# Substitutions in a minibinder against N-acetylglutamate synthase

The target is N-acetylglutamate synthase from Micromonosporaceae, possibly a single domain of it.

Target sequence: MPDISYHGRVFVPVVVAPAVQSTEETPRGRFSQQGDLVRGEYSGGWLRGGSMVGVCDRDGTVEGVYCLAFGNGDMVAGRCRYEPTVLADGRLRIAEHWERFDGSAGVSYIEEVTDDAGATAPSRRGEEH

Starting binder: LKRLILESEGEDVEKLYKELFKELKNSSKFYGGPFGLNWDYAYEVAKEKYKDNPKVTVILEEV

Predicted complex (target, then binder):
């Protein structure tokens, strides 16, 4: 059983060009996991839709395949490897090592988001009552 | 992990980023896979887009 679970986690692309993030809608990736089987569904922003299925090892590395349909009509598919990093606050950042069936390849990064939860104050943790 | 930086002498940097991304939105090459971003491709597009503007510097750096 993997030590890292993707289940219930939501990711967005890592964007480090500050001016861009203020106006552009980005897709979200929503993940589920049953044992070592990981599934992802992608939508929003520039994606009309997409899916991934893969197998997770003990370190949280996922080997998988994916397919995407873009808002501009393009469609791509490929294989990917997810390499996770656990951030200081417990969220995951993933290096996506991808190779499309058209032969292109690269690395991209996604990072978990959790801000929608805590509607008001994020508080809690060891505080109770 | 890499980041793209645009620097400009006297120009509105936010405008430069917006114009660059307007161009990038038309290419599935910018959208990496599965859905992270291909900043190496963005760097190449930005270098070409701003090659004739000496006030603009395009930087891709490791974070």
């Amino acid at each position: 059983m993997p030590d890292i679970s993707y289940h219930g986690r939501v990711f967005v692309p890592v964007v480090v060009a500050p001016a861009v993030q203020s106006t552009e809608e980005t897709p979200r990736g929503r993940f589920s996991q049953q044992g070592d089987l990981v599934r992802g569904e992608y939508s929003g922003g520039w994606l009309r839709g997409g899916s991934m299925v893969g197998v997770c090892d003990r370190d949280g590395t996922v080997e998988g395949v994916y397919c995407l349909a873009f808002g501009n009509g393009d469609m791509v598919a490929g294989r990917c490897r997810y390499e996770p990093t656990v951030l200081a606050d417990g969220r995951l950042r993933i290096a996506e090592h991808w190779e499309r069936f058209d032969g292109s390849a690269g690395v991209s990064y996604i990072e978990e988001v959790t801000d929608d939860a805590g509607a008001t104050a994020p508080s809690r943790r060891g505080e109770e009552h | 992990l890499k980041r793209l930086i645009l620097e400009s002498e006297g120009e509105d940097v936010e405008k430069l980023y917006k114009e660059l991304f307007k161009e990038l939105k038309n290419s599935s090459k910018f959208y990496g896979g599965p859905f992270g971003l291909n900043w190496d491709y963005a760097y190449e597009v930005a270098k070409e887009k701003y090659k004739d503007n000496p006030k603009v510097t395009v930087i891709l750096e490791e974070v």

Every structure and every effect on binding below is a computed prediction, not a measurement.

## K25N

K25N is predicted to be binding-neutral. Lysine and asparagine at this binder helix position both only graze target E24, so there is apparently little to lose. The starting binder remains the current lead.

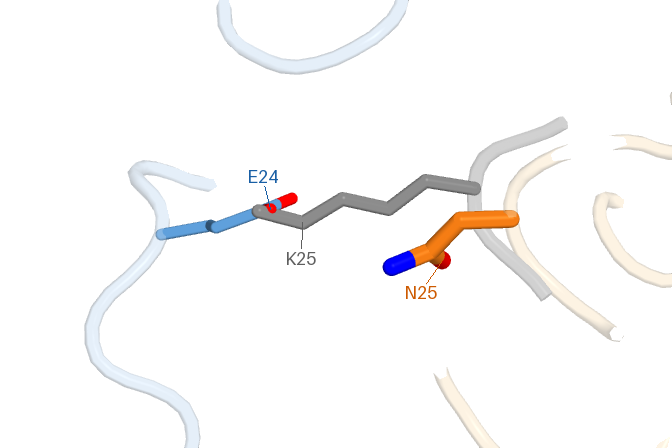
K25N beside target E24, with the old side chain gray, the new one orange and target residues blue. Only one of the repeated predictions is pictured each time, with dashes for its possible hydrogen bonds; some don't hold up in repeat predictions, and the text doesn't count them.

## E14I

With E14I, predicted binding stays level. The glutamate has no consistent partner, whereas isoleucine rests against target A19. That small nonpolar contact seems insufficient to matter, and the substitution is not kept.

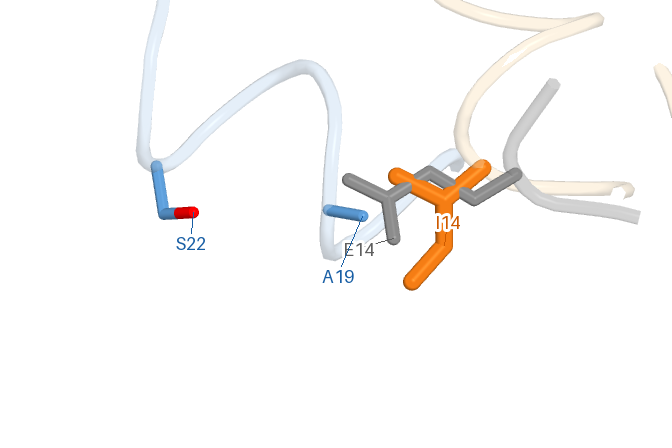
E14I with target A19 and S22.

## Y31F, G32A, F35M and L37M

This candidate should bind about as well as the current lead. Binder F31 keeps the tyrosine's contacts with target W46 and F70, suggesting the hydroxyl is dispensable. M35 fills the same pocket as phenylalanine, and M37 trades target P13 for V15. A32 shifts its backbone hydrogen bond from target R100 to Y66. These mostly conservative exchanges appear tolerated together, but none is kept.

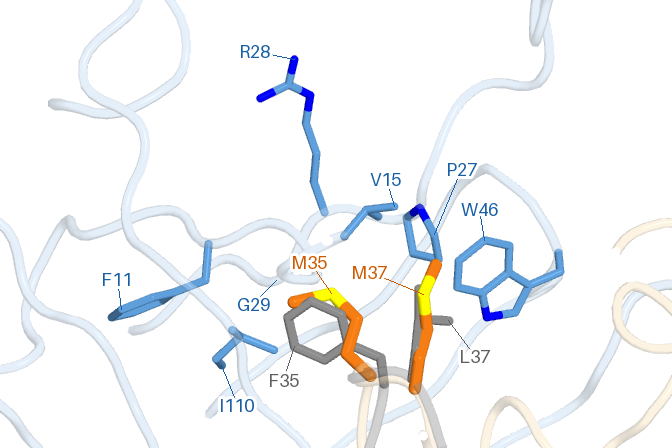
F35M and L37M with target F11, V15, P27, W46 and I110.

## Y17H and L37Y

Next to the current lead, this candidate is predicted to bind better. Binder Y37 retains leucine's packing on target P13 and W46, reaches V15, and hydrogen-bonds to Q21. Tyrosine plausibly suits a site offering both nonpolar surface and a polar partner. Binder position 17 also changes partners, from target A17, A19 and V20 to P18 and A19, so credit cannot be divided. Both substitutions enter the lead.

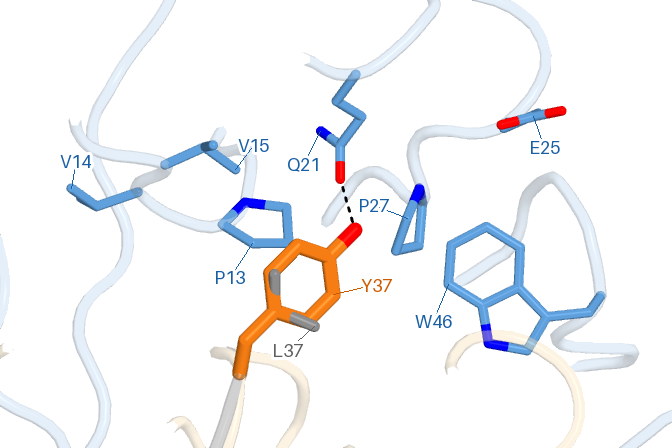
L37Y with target P13, V15, Q21 and W46.

## R3E and Y37L

This pair greatly weakens the predicted association. In the current lead, binder R3 lies against target V16, and Y37 holds its packing and its bond to Q21. The candidate has no reliable modelled pose, so new contacts cannot be read. The starting binder docks with L37, which casts suspicion on the charge reversal at position 3 without isolating it.

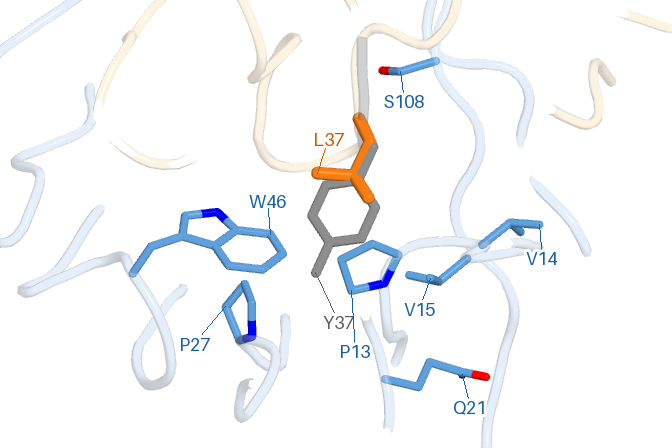
Y37L with target P13, V15, Q21 and W46.

## L1Q

L1Q is a predicted gain for binding. Glutamine touches the same target residues as leucine: V14, V16 and Y109. Elsewhere, the backbone of binder N26 gains a hydrogen bond to target W46, and binder Y37 reaches target P27. The local contacts do not explain the gain. Q1 joins the lead.

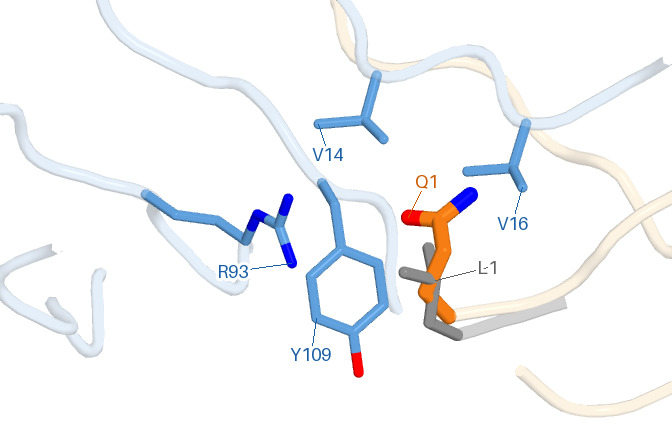
L1Q with target V14, V16 and Y109.

## Q1M, S27F, S28L and Y31I

Given these substitutions, predicted binding drops sharply. Binder L28 still packs on target F70 and D74 but cannot make serine's hydrogen bond to D74, leaving a nonpolar group against a carboxylate. That is one plausible cost. F27 finds no stable partner, I31 preserves the tyrosine's contacts, and M1 adds target R93. The current lead stands.

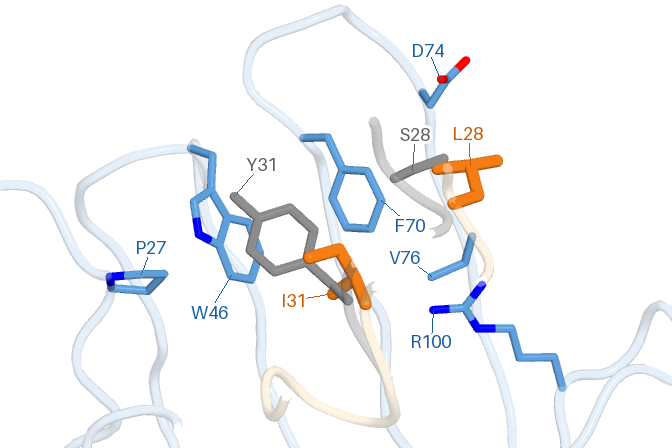
S28L and Y31I with target W46, F70, D74 and R100.

## I5F, F21A, Y31L and F35I

This candidate should bind more tightly than the current lead. Binder F5 reaches target P18 and A19, where isoleucine had no steady partner. A21 removes a ring that no longer makes consistent contact. L31 adds target P27 and L47 to W46 and F70, while the smaller I35 keeps P27, R28, Y42 and I110 but gives up the rest of its pocket.

The binder's first strand also engages further: R3 hydrogen-bonds to the backbone of target A17, and L4 pairs backbone to backbone with target V20. Securing this target loop may drive the gain, though no substitution is isolated. All four are carried forward.

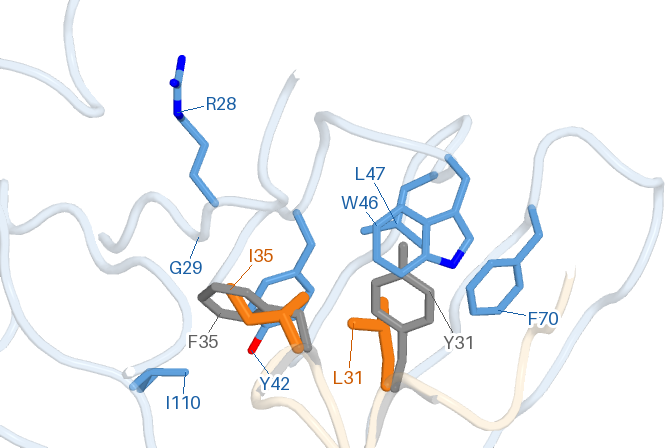
F35I and Y31L with target R28, Y42, W46, L47, F70 and I110.

## G36M

Next to the current lead, G36M is predicted to bind far worse. Binder G36 hydrogen-bonds through its backbone to target E96, and with methionine no dependable pose emerges. The loop probably needs glycine's small size or its unusual backbone angles, so G36 stays.

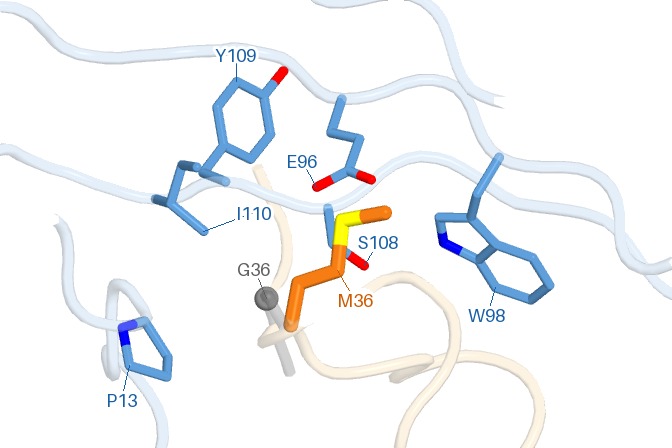
G36M with target P13, E96, W98 and S108.

## G33D

G33D greatly weakens the modelled association. Binder G33 only brushes the target, while aspartate forms a salt bridge with target R100, hydrogen-bonds to Y66 and packs on L68 and W98. Meanwhile, binder K25, S27 and F30 lose target W46. Burying a charge among bulky residues, or distorting the loop, may cost more than the new bonds return. Glycine is retained.

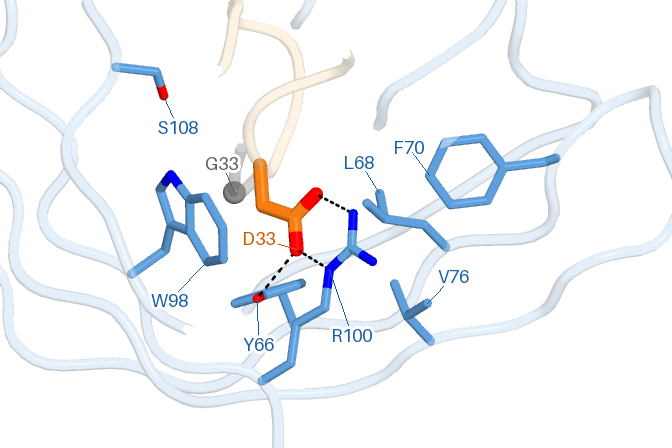
G33D with target Y66, L68, W98 and R100.

## R3E, A21Y, K25V and Y37Q

This set is a large predicted loss for binding. Binder E3 loses arginine's bond to target A17 and its packing on V16 through P18, and the L4 pairing with target V20 disappears. V25 keeps target W46 but gives up a salt bridge to E24. Binder Y21 and Q37 both hydrogen-bond to target Q21, evidently without compensating. R3E again accompanies a steep fall, though again not alone. The lead is unchanged.

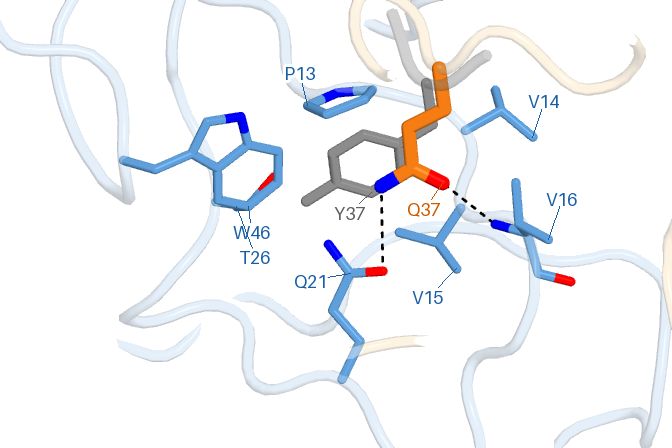
Y37Q with target P13, V15, V16 and Q21.

## L20H

With L20H, predicted binding drops. Binder L20 packs on target V20, whereas histidine makes no lasting contact, and the pairing of binder L4 with that valine is also lost. A nonpolar side chain here likely helps hold the target loop beside the binder strand. Leucine stays.

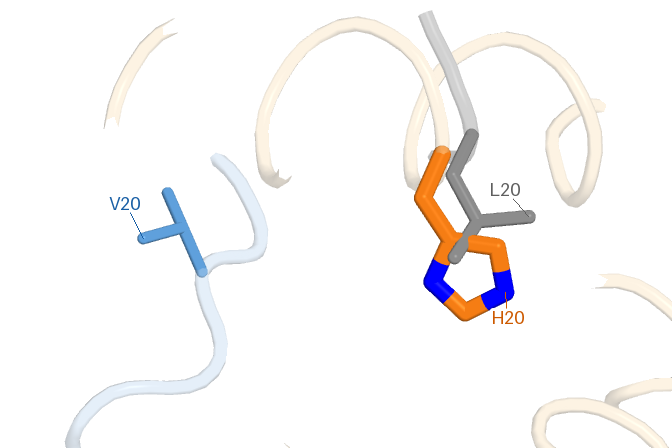
L20H with target V20.

## F5V, L20M, F30W and G32Q

This candidate should bind much less tightly than the current lead. Binder V5 scarcely reaches target P18, giving up the ring's packing there and on A19. Q32 presses on target W98 and R100 but loses glycine's backbone bond to R100. M20 keeps target V20, which W30 now touches alongside W46. Lost strand packing and a crowded loop are both plausible causes, and nothing is kept.

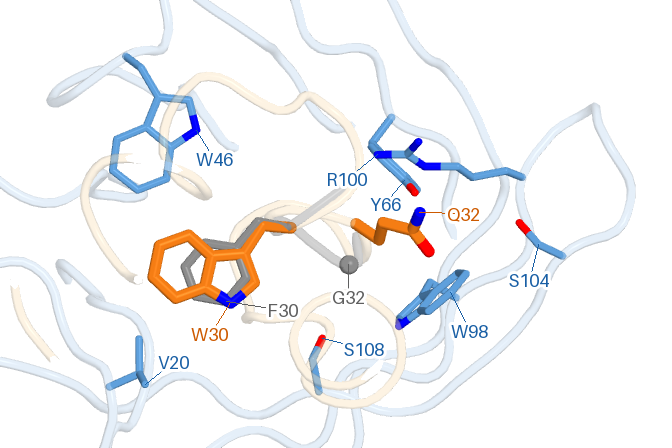
G32Q and F30W with target V20, W46, Y66, W98 and R100.

## K25M

Next to the current lead, K25M is predicted to bind better. Lysine forms a salt bridge with target E24 and lies on W46. Methionine gives up the bridge, keeps W46 and adds target S22, while the backbone of binder I35 gains a bond to target E96. Since asparagine was neutral in an earlier background, the benefit may come from a long nonpolar chain rather than simply from removing charge. M25 enters the lead.

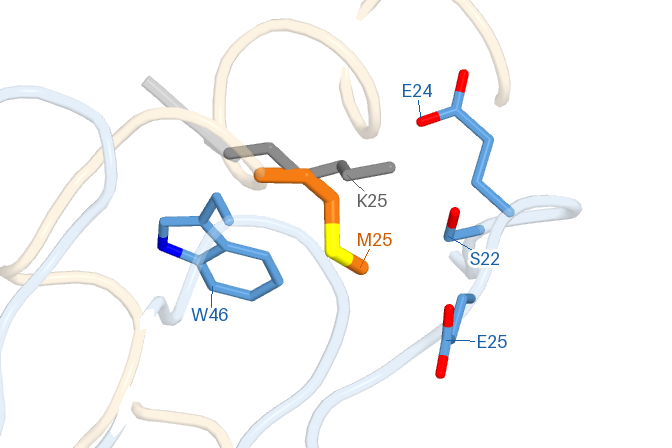
K25M with target S22, E24 and W46.

## Q1F, R3Q, S28F and K29D

These substitutions greatly weaken the predicted association. Binder F1 keeps the glutamine's partners. F28 adds packing on target V76 and R100 but forfeits the hydrogen bond to D74, and D29 gains a salt bridge with R100. Binder Q3 bonds to the backbone of target V16 instead of A17, and the L4 pairing vanishes. The changes at 3 and 28 echo earlier losses, but neither is isolated. The current lead stands.

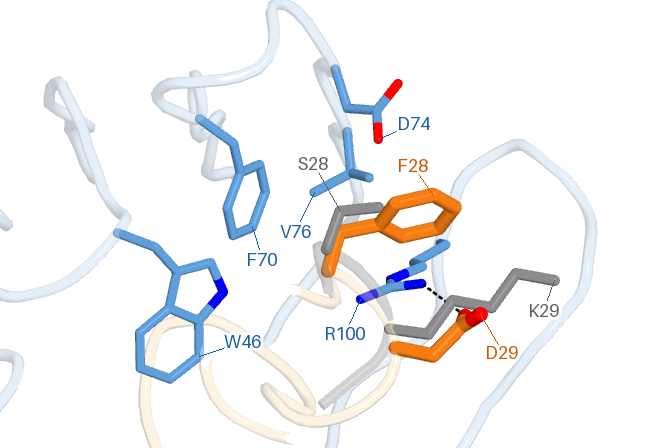
S28F and K29D with target F70, D74, V76 and R100.

## R3V

R3V is a predicted loss for binding. Valine still packs on target V16, but cannot supply arginine's hydrogen bond to the backbone of A17. Binder L4 lets go of target V20, and F5 of P18. This single substitution suggests that arginine helps align the whole strand, so R3 stays.

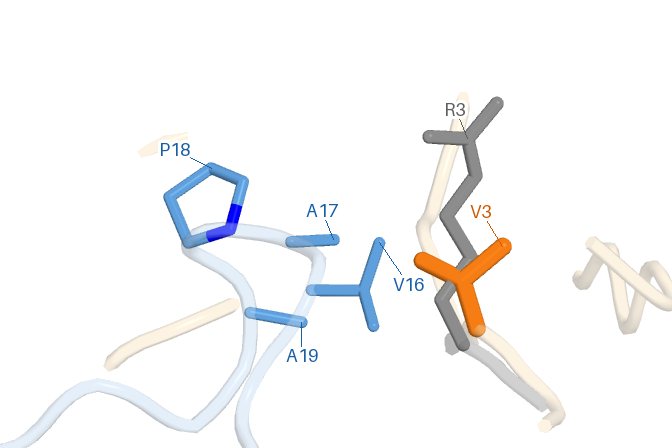
R3V with target V16, A17, P18 and A19.

## The final design

The best design carries L1Q, I5F, Y17H, F21A, K25M, Y31L, F35I and L37Y. It is predicted to bind far better than the starting binder, with a confidently modelled interface.

Final binder: QKRLFLESEGEDVEKLHKELAKELMNSSKFLGGPIGYNWDYAYEVAKEKYKDNPKVTVILEEV

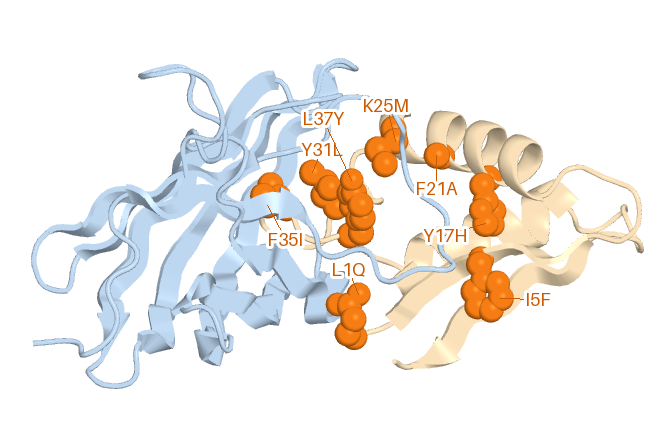
The final complex, with the target pale blue, the binder pale orange and side chains that differ from the start as orange spheres.

## What this target wants

The predictions favor a binder that holds two regions. Along the target loop from V14 to V20, they favor binder Q1, arginine at 3, backbone pairing at 4 and nonpolar packing at 20. An aromatic ring at 5 also appears useful, though it is only tested in combination.

Against the target's strands and W46, the binder loop carries the interface through P34, hydrophobic side chains at 31 and 35, and backbone hydrogen bonds to target Y66, E96 and R100. The predictions favor glycine at 33 and 36, and methionine at nearby 25. With less certainty, they favor a small residue at 32, serine at 28 facing target D74, and tyrosine at 37.

They disfavor replacing R3, putting histidine at 20, and adding bulk or charge at the loop glycines. A new salt bridge to target R100 is not enough, as both candidates that make one are predicted to bind far worse.